# Mutating a minibinder against a Micromonospora acyl carrier protein

The binder covered a mostly helical surface of an acyl carrier protein from an unclassified Micromonospora, where nonpolar side chains lay among polar and charged ones.

Target sequence: MRMTITEEVQQQIAAVCEVGLEEIDLAARLSDLPHMDSLRFVELVAWARDRWQIDLRWNTLLDVQTGHAFVDLIEAARGRDLPEQRPHPSPDLRPGL

Starting binder, 79 residues: SKTIRVYIAIRKDEDGRPYLYLDIESDDGKRMPFVYRLTDEEVRSRGRIKARIRRIVRDIAELADPDERIIVYYVFLEQ

Predicted complex (target, then binder):
């Protein structure tokens, strides 16, 4: 069974904040989550960057107020990295020439 | 060029216990505040507080774009 991005993020926030999953409300402000601080937030972001191979920087991160908004940012960043409109007939992912 | 500003203050809570207040701000004025509780050891040692601040700033810098500058402001805030 596949976990959703939402489920993965909730689990990781709980792990980073060292609390149970039931204590994480994704609708709450990230700054209001138990034990949340900038070090834990940076760790969470680093995990997400590695987990989905996406680039997250302060210019987009400062708009994120809640865990749900963080999930939305991840989904948006993944959508930009995928060639969606017109797949190349060749399986080569580089434009090359 | 873009700048990320980090405002760091030592504040006291209602019980008089010190904590670090940190506010990260972009050039367009968006802000994200953080509060750090100090351990008993940190409360007793300026060196440990300074080391923690350096670690925090280093971690913040990891998420900056390569052409962004990090400027740190040490501010006393009464509360």
């Amino acid at each position: 069974m596949r976990m959703t991005i939402t489920e993965e993020v909730q689990q990781q926030i709980a792990a980073v904040c060292e609390v149970g999953l039931e204590e994480i409300d994704l609708a709450a402000r990230l700054s209001d989550l138990p034990h949340m601080d900038s070090l834990r937030f940076v760790e969470l972001v680093a995990w997400a960057r590695d987990r989905w191979q996406i680039d997250l920087r302060w210019n987009t991160l400062l708009d994120v107020q809640t865990g749900h908004a963080f999930v939305d940012l991840i989904e948006a960043a993944r959508g930009r990295d995928l060639p969606e409109q017109r797949p190349h007939p060749s399986p080569d992912l580089r434009p090359g020439l | 060029s873009k700048t990320i500003r980090v405002y760091i203050a030592i504040r006291k809570d209602e019980d008089g216990r010190p904590y670090l207040y940190l506010d990260i701000e972009s050039d367009d004025g968006k802000r994200m505040p953080f509060v750090y509780r100090l351990t008993d050891e940190e409360v007793r040692s300026r060196g440990r507080i300074k080391a923690r601040i350096r670690r925090i700033v280093r971690d913040i810098a990891e998420l900056a774009d390569p052409d962004e500058r990090i400027i740190v402001y040490y501010v006393f805030l009464e509360q």

All structures were computed, and every binding change reflects a model's assessment of the interface, not a measurement. Each step mutated the incumbent, the best design up to that point. Mutated positions always belong to the binder.

## Step 1: E25L, R55K, I60R

E25 lay on strand 2, and R55 and I60 on helix 2, with no assignable contacts because the starting binder could not be placed reliably. With these mutations, the predicted complex seemed more loosely bound. Its placement stayed uncertain, leaving the decline unexplained.

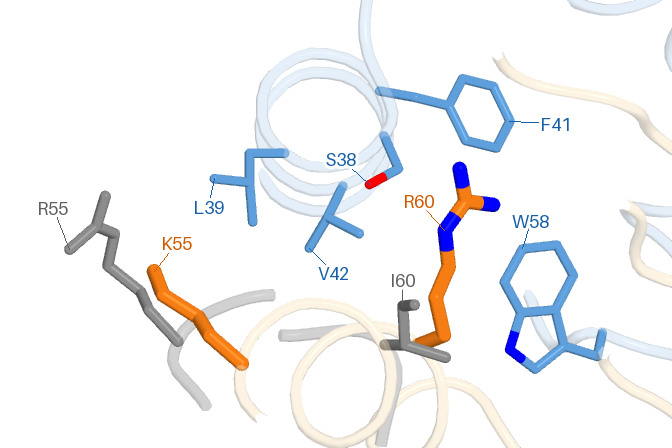
I60R and R55K with target L39, V42 and W58, old side chains in gray, new ones in orange and target residues in blue. Throughout, dashed lines are the polar contacts of just the one model drawn; some don't hold up in repeat predictions, and the text doesn't count them.

## Step 2: M32E, F34Y, I60Y

M32 and F34 on strand 3, like I60, had no known partners. Engineered into the incumbent, the mutations loosened predicted binding. All three made nonpolar positions more polar, but without a dependable pose no cause could be traced.

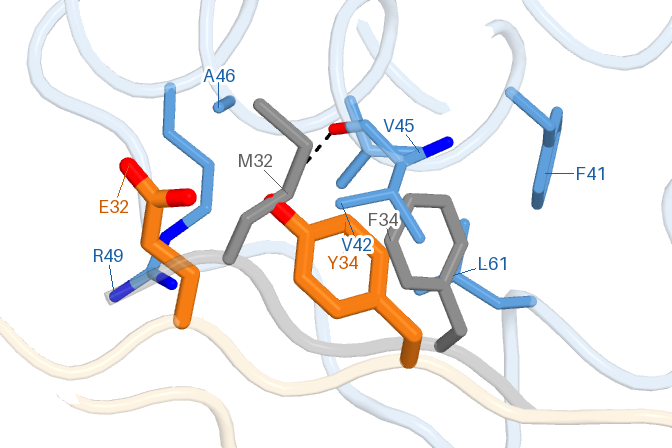
F34Y and M32E with target F41, V42 and V45, the old binder overlaid on the new pose.

## Step 3: R55H, E62L, D65E

R55 and E62 on helix 2 and D65 in the following loop also lacked defined contacts. These mutations favored predicted binding, and the variant became the incumbent.

A credible pose emerged. E65 packed against target R57, H55 grazed target L39, and L62 brushed target R49 and R57. Glutamate's longer reach may have suited the arginine, though no mutation was tested alone.

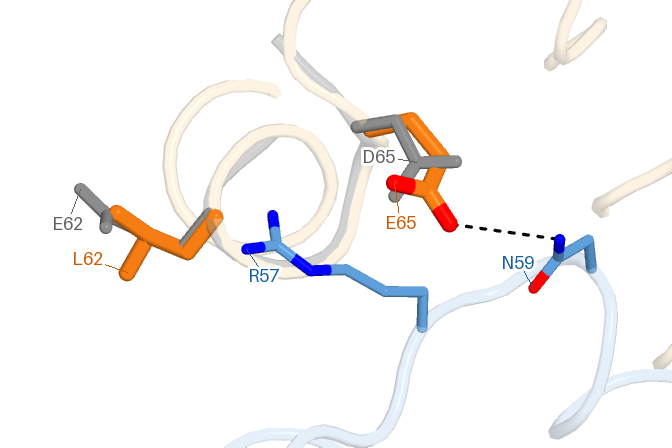
D65E and E62L with target R57 and N59.

## Step 4: I4T, I24M

I4 on strand 1 rested on target W58, and I24 on strand 2 against target W58 and L62. With both replaced, the modelled complex seemed far more loosely bound and lost its defined pose. Polar threonine or flexible methionine may have fitted this nonpolar patch poorly.

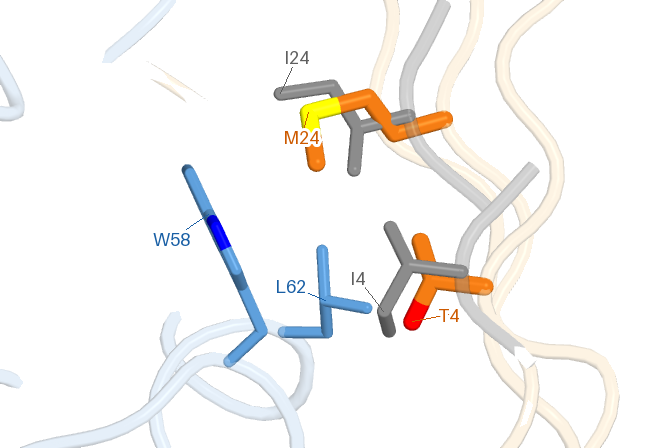
I24M and I4T with target W58 and L62, the variant overlaid on the earlier pose.

## Step 5: S26Q, V35I, I60L

S26 on strand 2 brushed target L62, and V35 on strand 3 skimmed target M36 and D37. I60 packed on target W58 and made a backbone hydrogen bond to it. The mutations greatly loosened predicted binding, and the placement became unreliable. Leucine's different branching might have disturbed packing at W58, but both other residues had also grown.

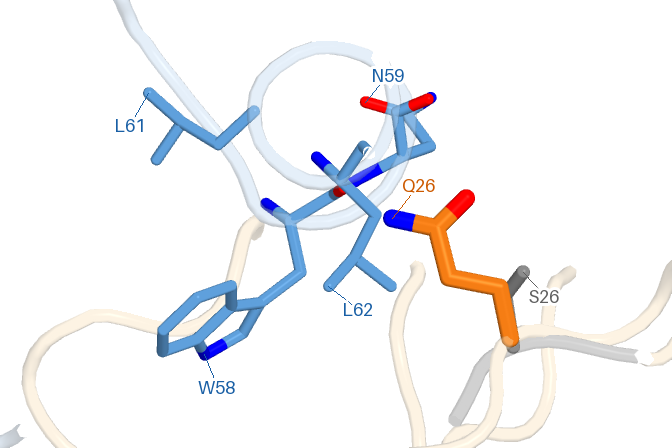
S26Q with target N59, L61 and L62, the variant overlaid on the earlier pose.

## Step 6: I24V, M32E, I56V

I24 contacted target W58 and L62, M32 lay against target F41 and L62, and I56 on helix 2 met target L39. This combination strongly disfavored predicted binding and left no trustworthy pose. M32E was a plausible cause, since a carboxylate is costly to bury between phenylalanine and leucine.

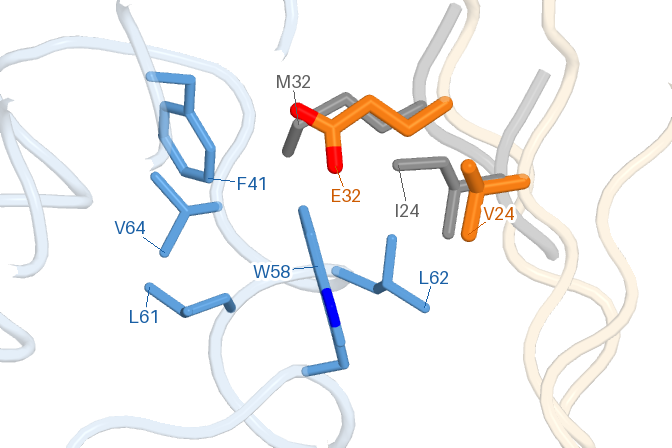
M32E and I24V with target F41, W58 and L62, the variant overlaid on the earlier pose.

## Step 7: I4M, F34Y

I4 touched target W58, while F34 lay across target D37, S38 and F41. With these mutations, the computed complex seemed much more loosely bound, and its arrangement was uncertain. Either the loss of branching at position 4 or the new hydroxyl at 34 could have been responsible.

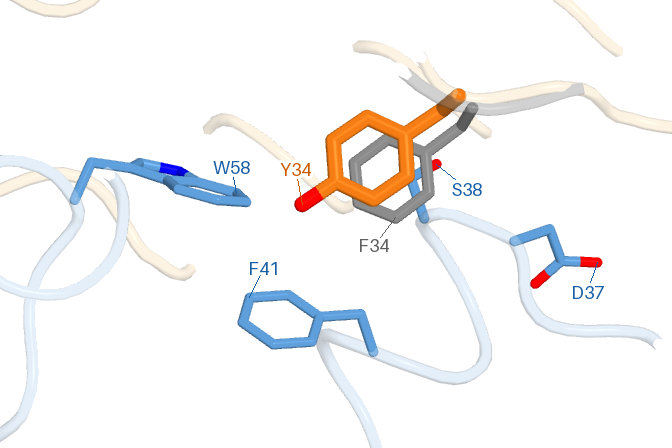
F34Y with target D37, S38 and F41, the variant overlaid on the earlier pose.

## Step 8: Y36H, I60H, A64D

Y36 on strand 3 packed against target D37, S38 and L39, with hydrogen bonds to S38, including its backbone. I60 sat on target W58, and loop residue A64 made a backbone hydrogen bond to target R57. Introduced into the incumbent, the mutations sharply loosened predicted binding, and no reliable pose remained. Added polarity near W58 and R57 may have unsettled that part of the interface.

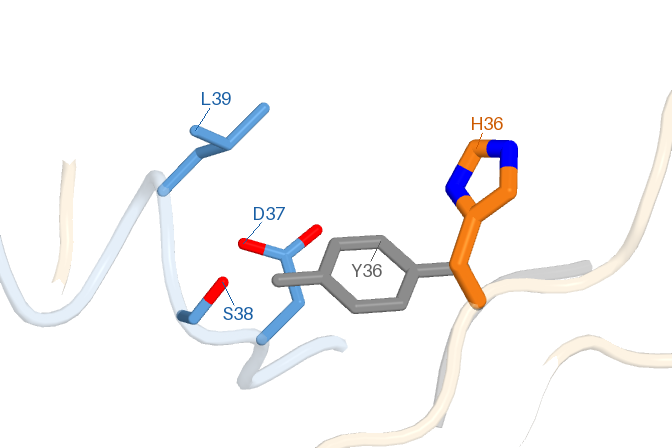
Y36H with target D37, S38 and L39, the variant overlaid on the earlier pose.

## Step 9: I24V, Y36H

I24 still packed on target W58 and L62, and Y36 on target D37, S38 and L39. The pair strongly favored predicted binding and was carried forward.

V24 and H36 kept those partners, H36 retained the hydrogen bonds to target S38, and binder F34 gained contact with target W58. Smaller side chains may have let the sheet settle closer. Both mutations had appeared in much weaker variants, which suggested that their companions in steps 6 and 8 had caused those losses.

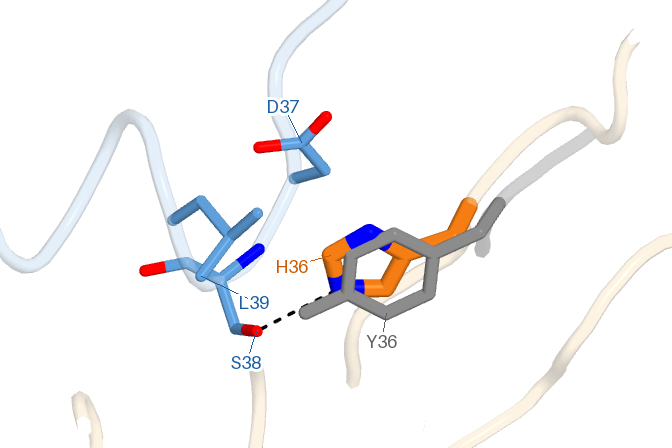
Y36H with target D37, S38 and L39.

## Step 10: P33K, E65T

P33 on strand 3 grazed target S31, and E65 leaned on target R57. With these mutations, the predicted complex seemed about as tightly bound, and the incumbent stayed. K33 and T65 kept the same contacts, although binder L63 lost target R49. A negative charge at position 65 was apparently dispensable here.

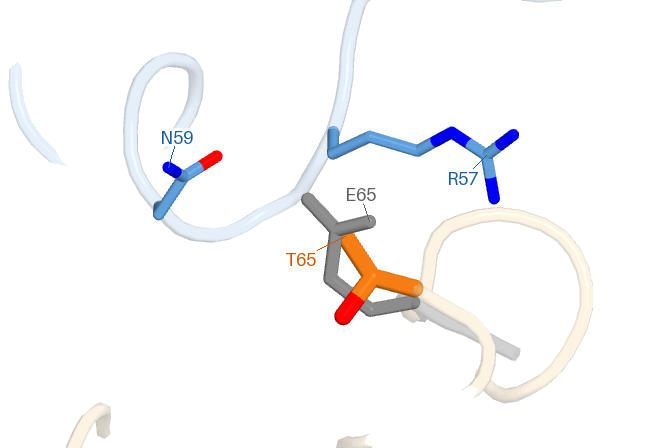
E65T with target R57 and N59.

## Step 11: V24L, F34M

V24 met target W58 and L62, while F34 spanned target D37, S38, F41 and W58. Built into the incumbent, the mutations greatly loosened predicted binding, and the pose became indeterminate. Both new residues were hydrophobic, so shape probably mattered: leucine added bulk, and methionine lacked a flat ring.

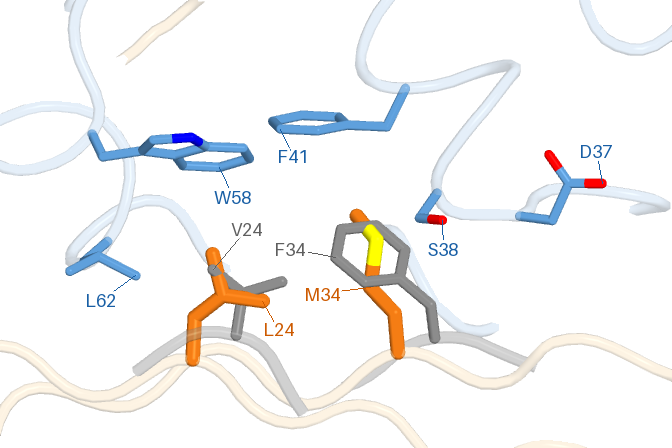
F34M and V24L with target F41, W58 and L62.

## Step 12: R31F, E65A

R31 on strand 3 only skimmed target L62, and E65 packed on target R57. These mutations heavily disfavored predicted binding and gave no dependable placement. Alanine may have been too small to support R57 as glutamate and threonine had, but the slight contact at position 31 offered little explanation.

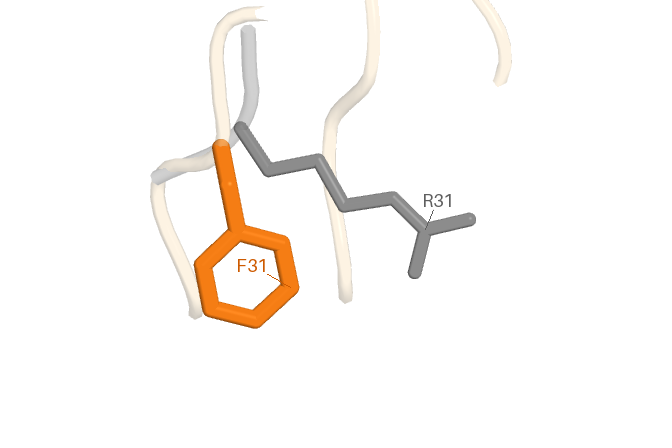
R31F, the variant overlaid on the earlier pose, with no target residue near enough to draw.

## Step 13: F34L, R52V

F34 covered target D37, S38, F41 and W58, and R52 on helix 2 brushed target D37. With both mutated, the modelled complex seemed far more loosely bound.

L34 reached only target S38 and F41, and V52 had no lasting contact. Binder H36 lost its packing on target S38 and its hydrogen bond to that backbone. Binder V35 gained a backbone hydrogen bond with S38, and binder L63 reached target L61, evidently without compensating. Removing the ring may have shifted the strand.

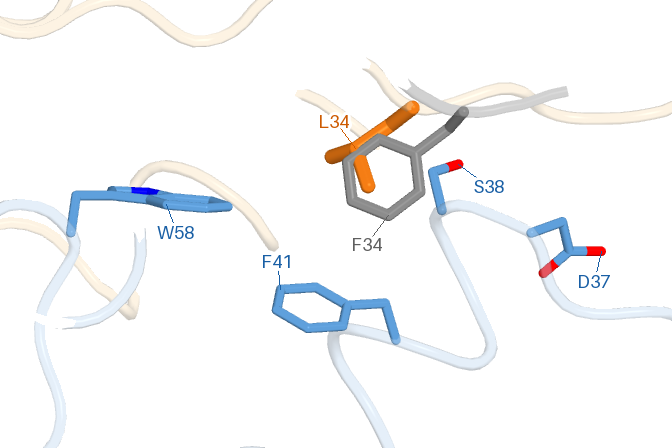
F34L with target D37, S38, F41 and W58.

## Step 14: L22V, E25Q, F34W

On strand 2, L22 grazed target S38 and E25 grazed target L62, while F34 held target D37, S38, F41 and W58. Engineered into the incumbent, the mutations tightened predicted binding, and all three were kept.

W34 gave up target W58 but added target S31 and M36. V22 made no steady contact, and Q25 still brushed target L62. Binder L62 and L63 lost their links to target R49. The broader indole plausibly drove the gain, although it was never isolated.

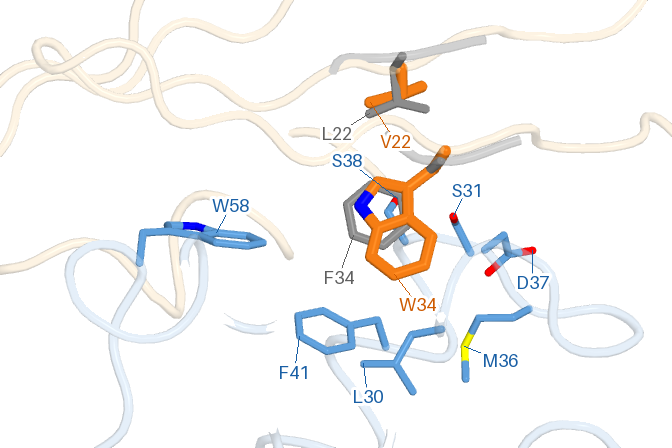
F34W and L22V with target S31, M36, D37, S38 and F41.

## Step 15: I4L, A9S, R31L

I4 packed on target W58, A9 on strand 1 had no persistent partner, and R31 skimmed target L62. The mutations strongly disfavored predicted binding. Yet L4 and L31 kept their partners, S9 stayed clear, and binder L63 regained target R49, so the contacts did not explain the drop.

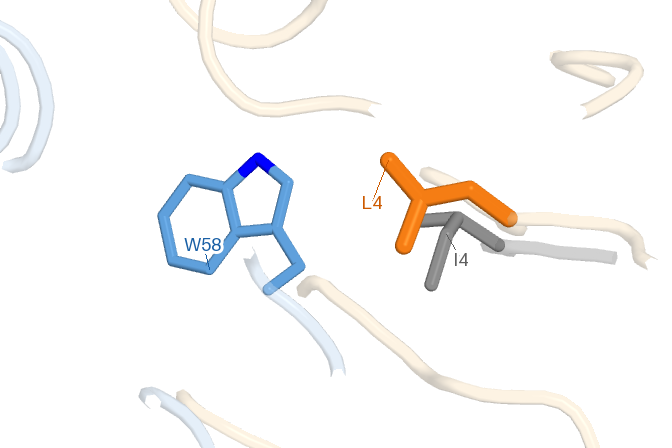
I4L with target W58.

## Step 16: K30N, H55Y, L63F

K30 on strand 3 packed on target L62 and D63 and formed a salt bridge with D63. H55 rested on target L39. L63 on helix 2 met target V42, V45 and W58, sharing a backbone hydrogen bond with W58. With these mutations, the predicted complex seemed far more loosely bound.

N30 kept only a hydrogen bond to target D63, and Y55 had no steady contact. F63 added target R49 and L61, but the lost salt bridge and packing may have outweighed this.

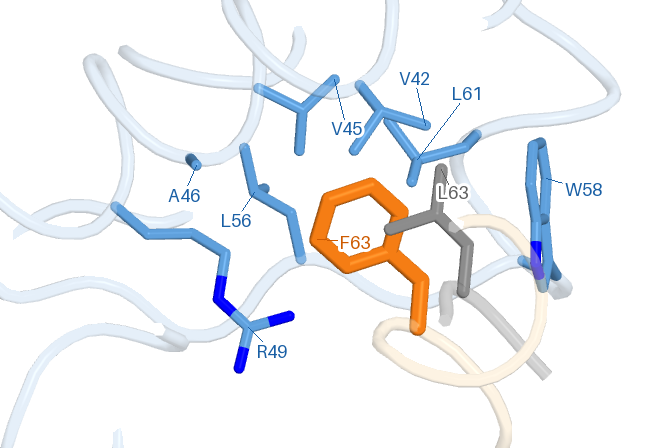
L63F with target V42, V45, R49, W58 and L61.

## The resulting design

The best design came from step 14 and carried L22V, I24V, E25Q, F34W, Y36H, R55H, E62L and D65E. Its interface was confidently modelled, with far better predicted binding than the start.

Final sequence: SKTIRVYIAIRKDEDGRPYLYVDVQSDDGKRMPWVHRLTDEEVRSRGRIKARIRHIVRDIALLAEPDERIIVYYVFLEQ

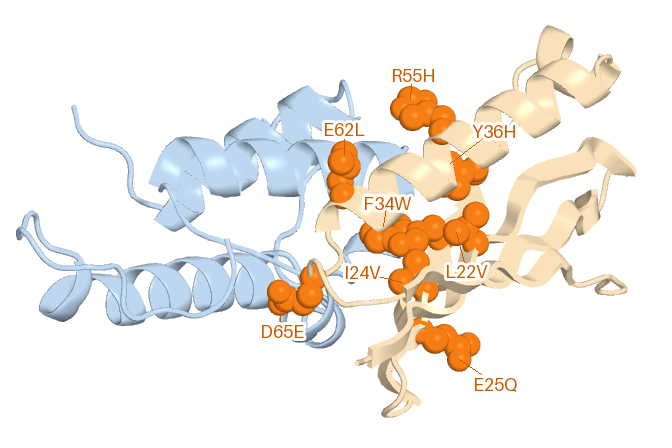
The whole final complex, with the target pale blue, the binder pale orange and side chains that differ from the start as orange spheres.

## What this target wants

The predictions favored branched hydrophobic residues around target W58, supplied by binder I4, V24, I60 and L63, with M32 covering target F41 and L62. They favored tryptophan or phenylalanine at binder position 34, over target D37, S38 and F41, and histidine at 36, hydrogen-bonded to target S38.

Binder H55, I56 and D59 covered target L39. Backbone hydrogen bonds from binder positions 60, 63 and 64 held target W58 and R57. At the edges, the favored designs had lysine at 30 opposite target D63, and glutamate or threonine at 65 against target R57.

The predictions argued against replacing I4 or I60, even with leucine, and against methionine or leucine at 24, glutamate at 32, and tyrosine or a nonaromatic residue at 34. Because mutations always came in groups, each of these preferences remained an inference.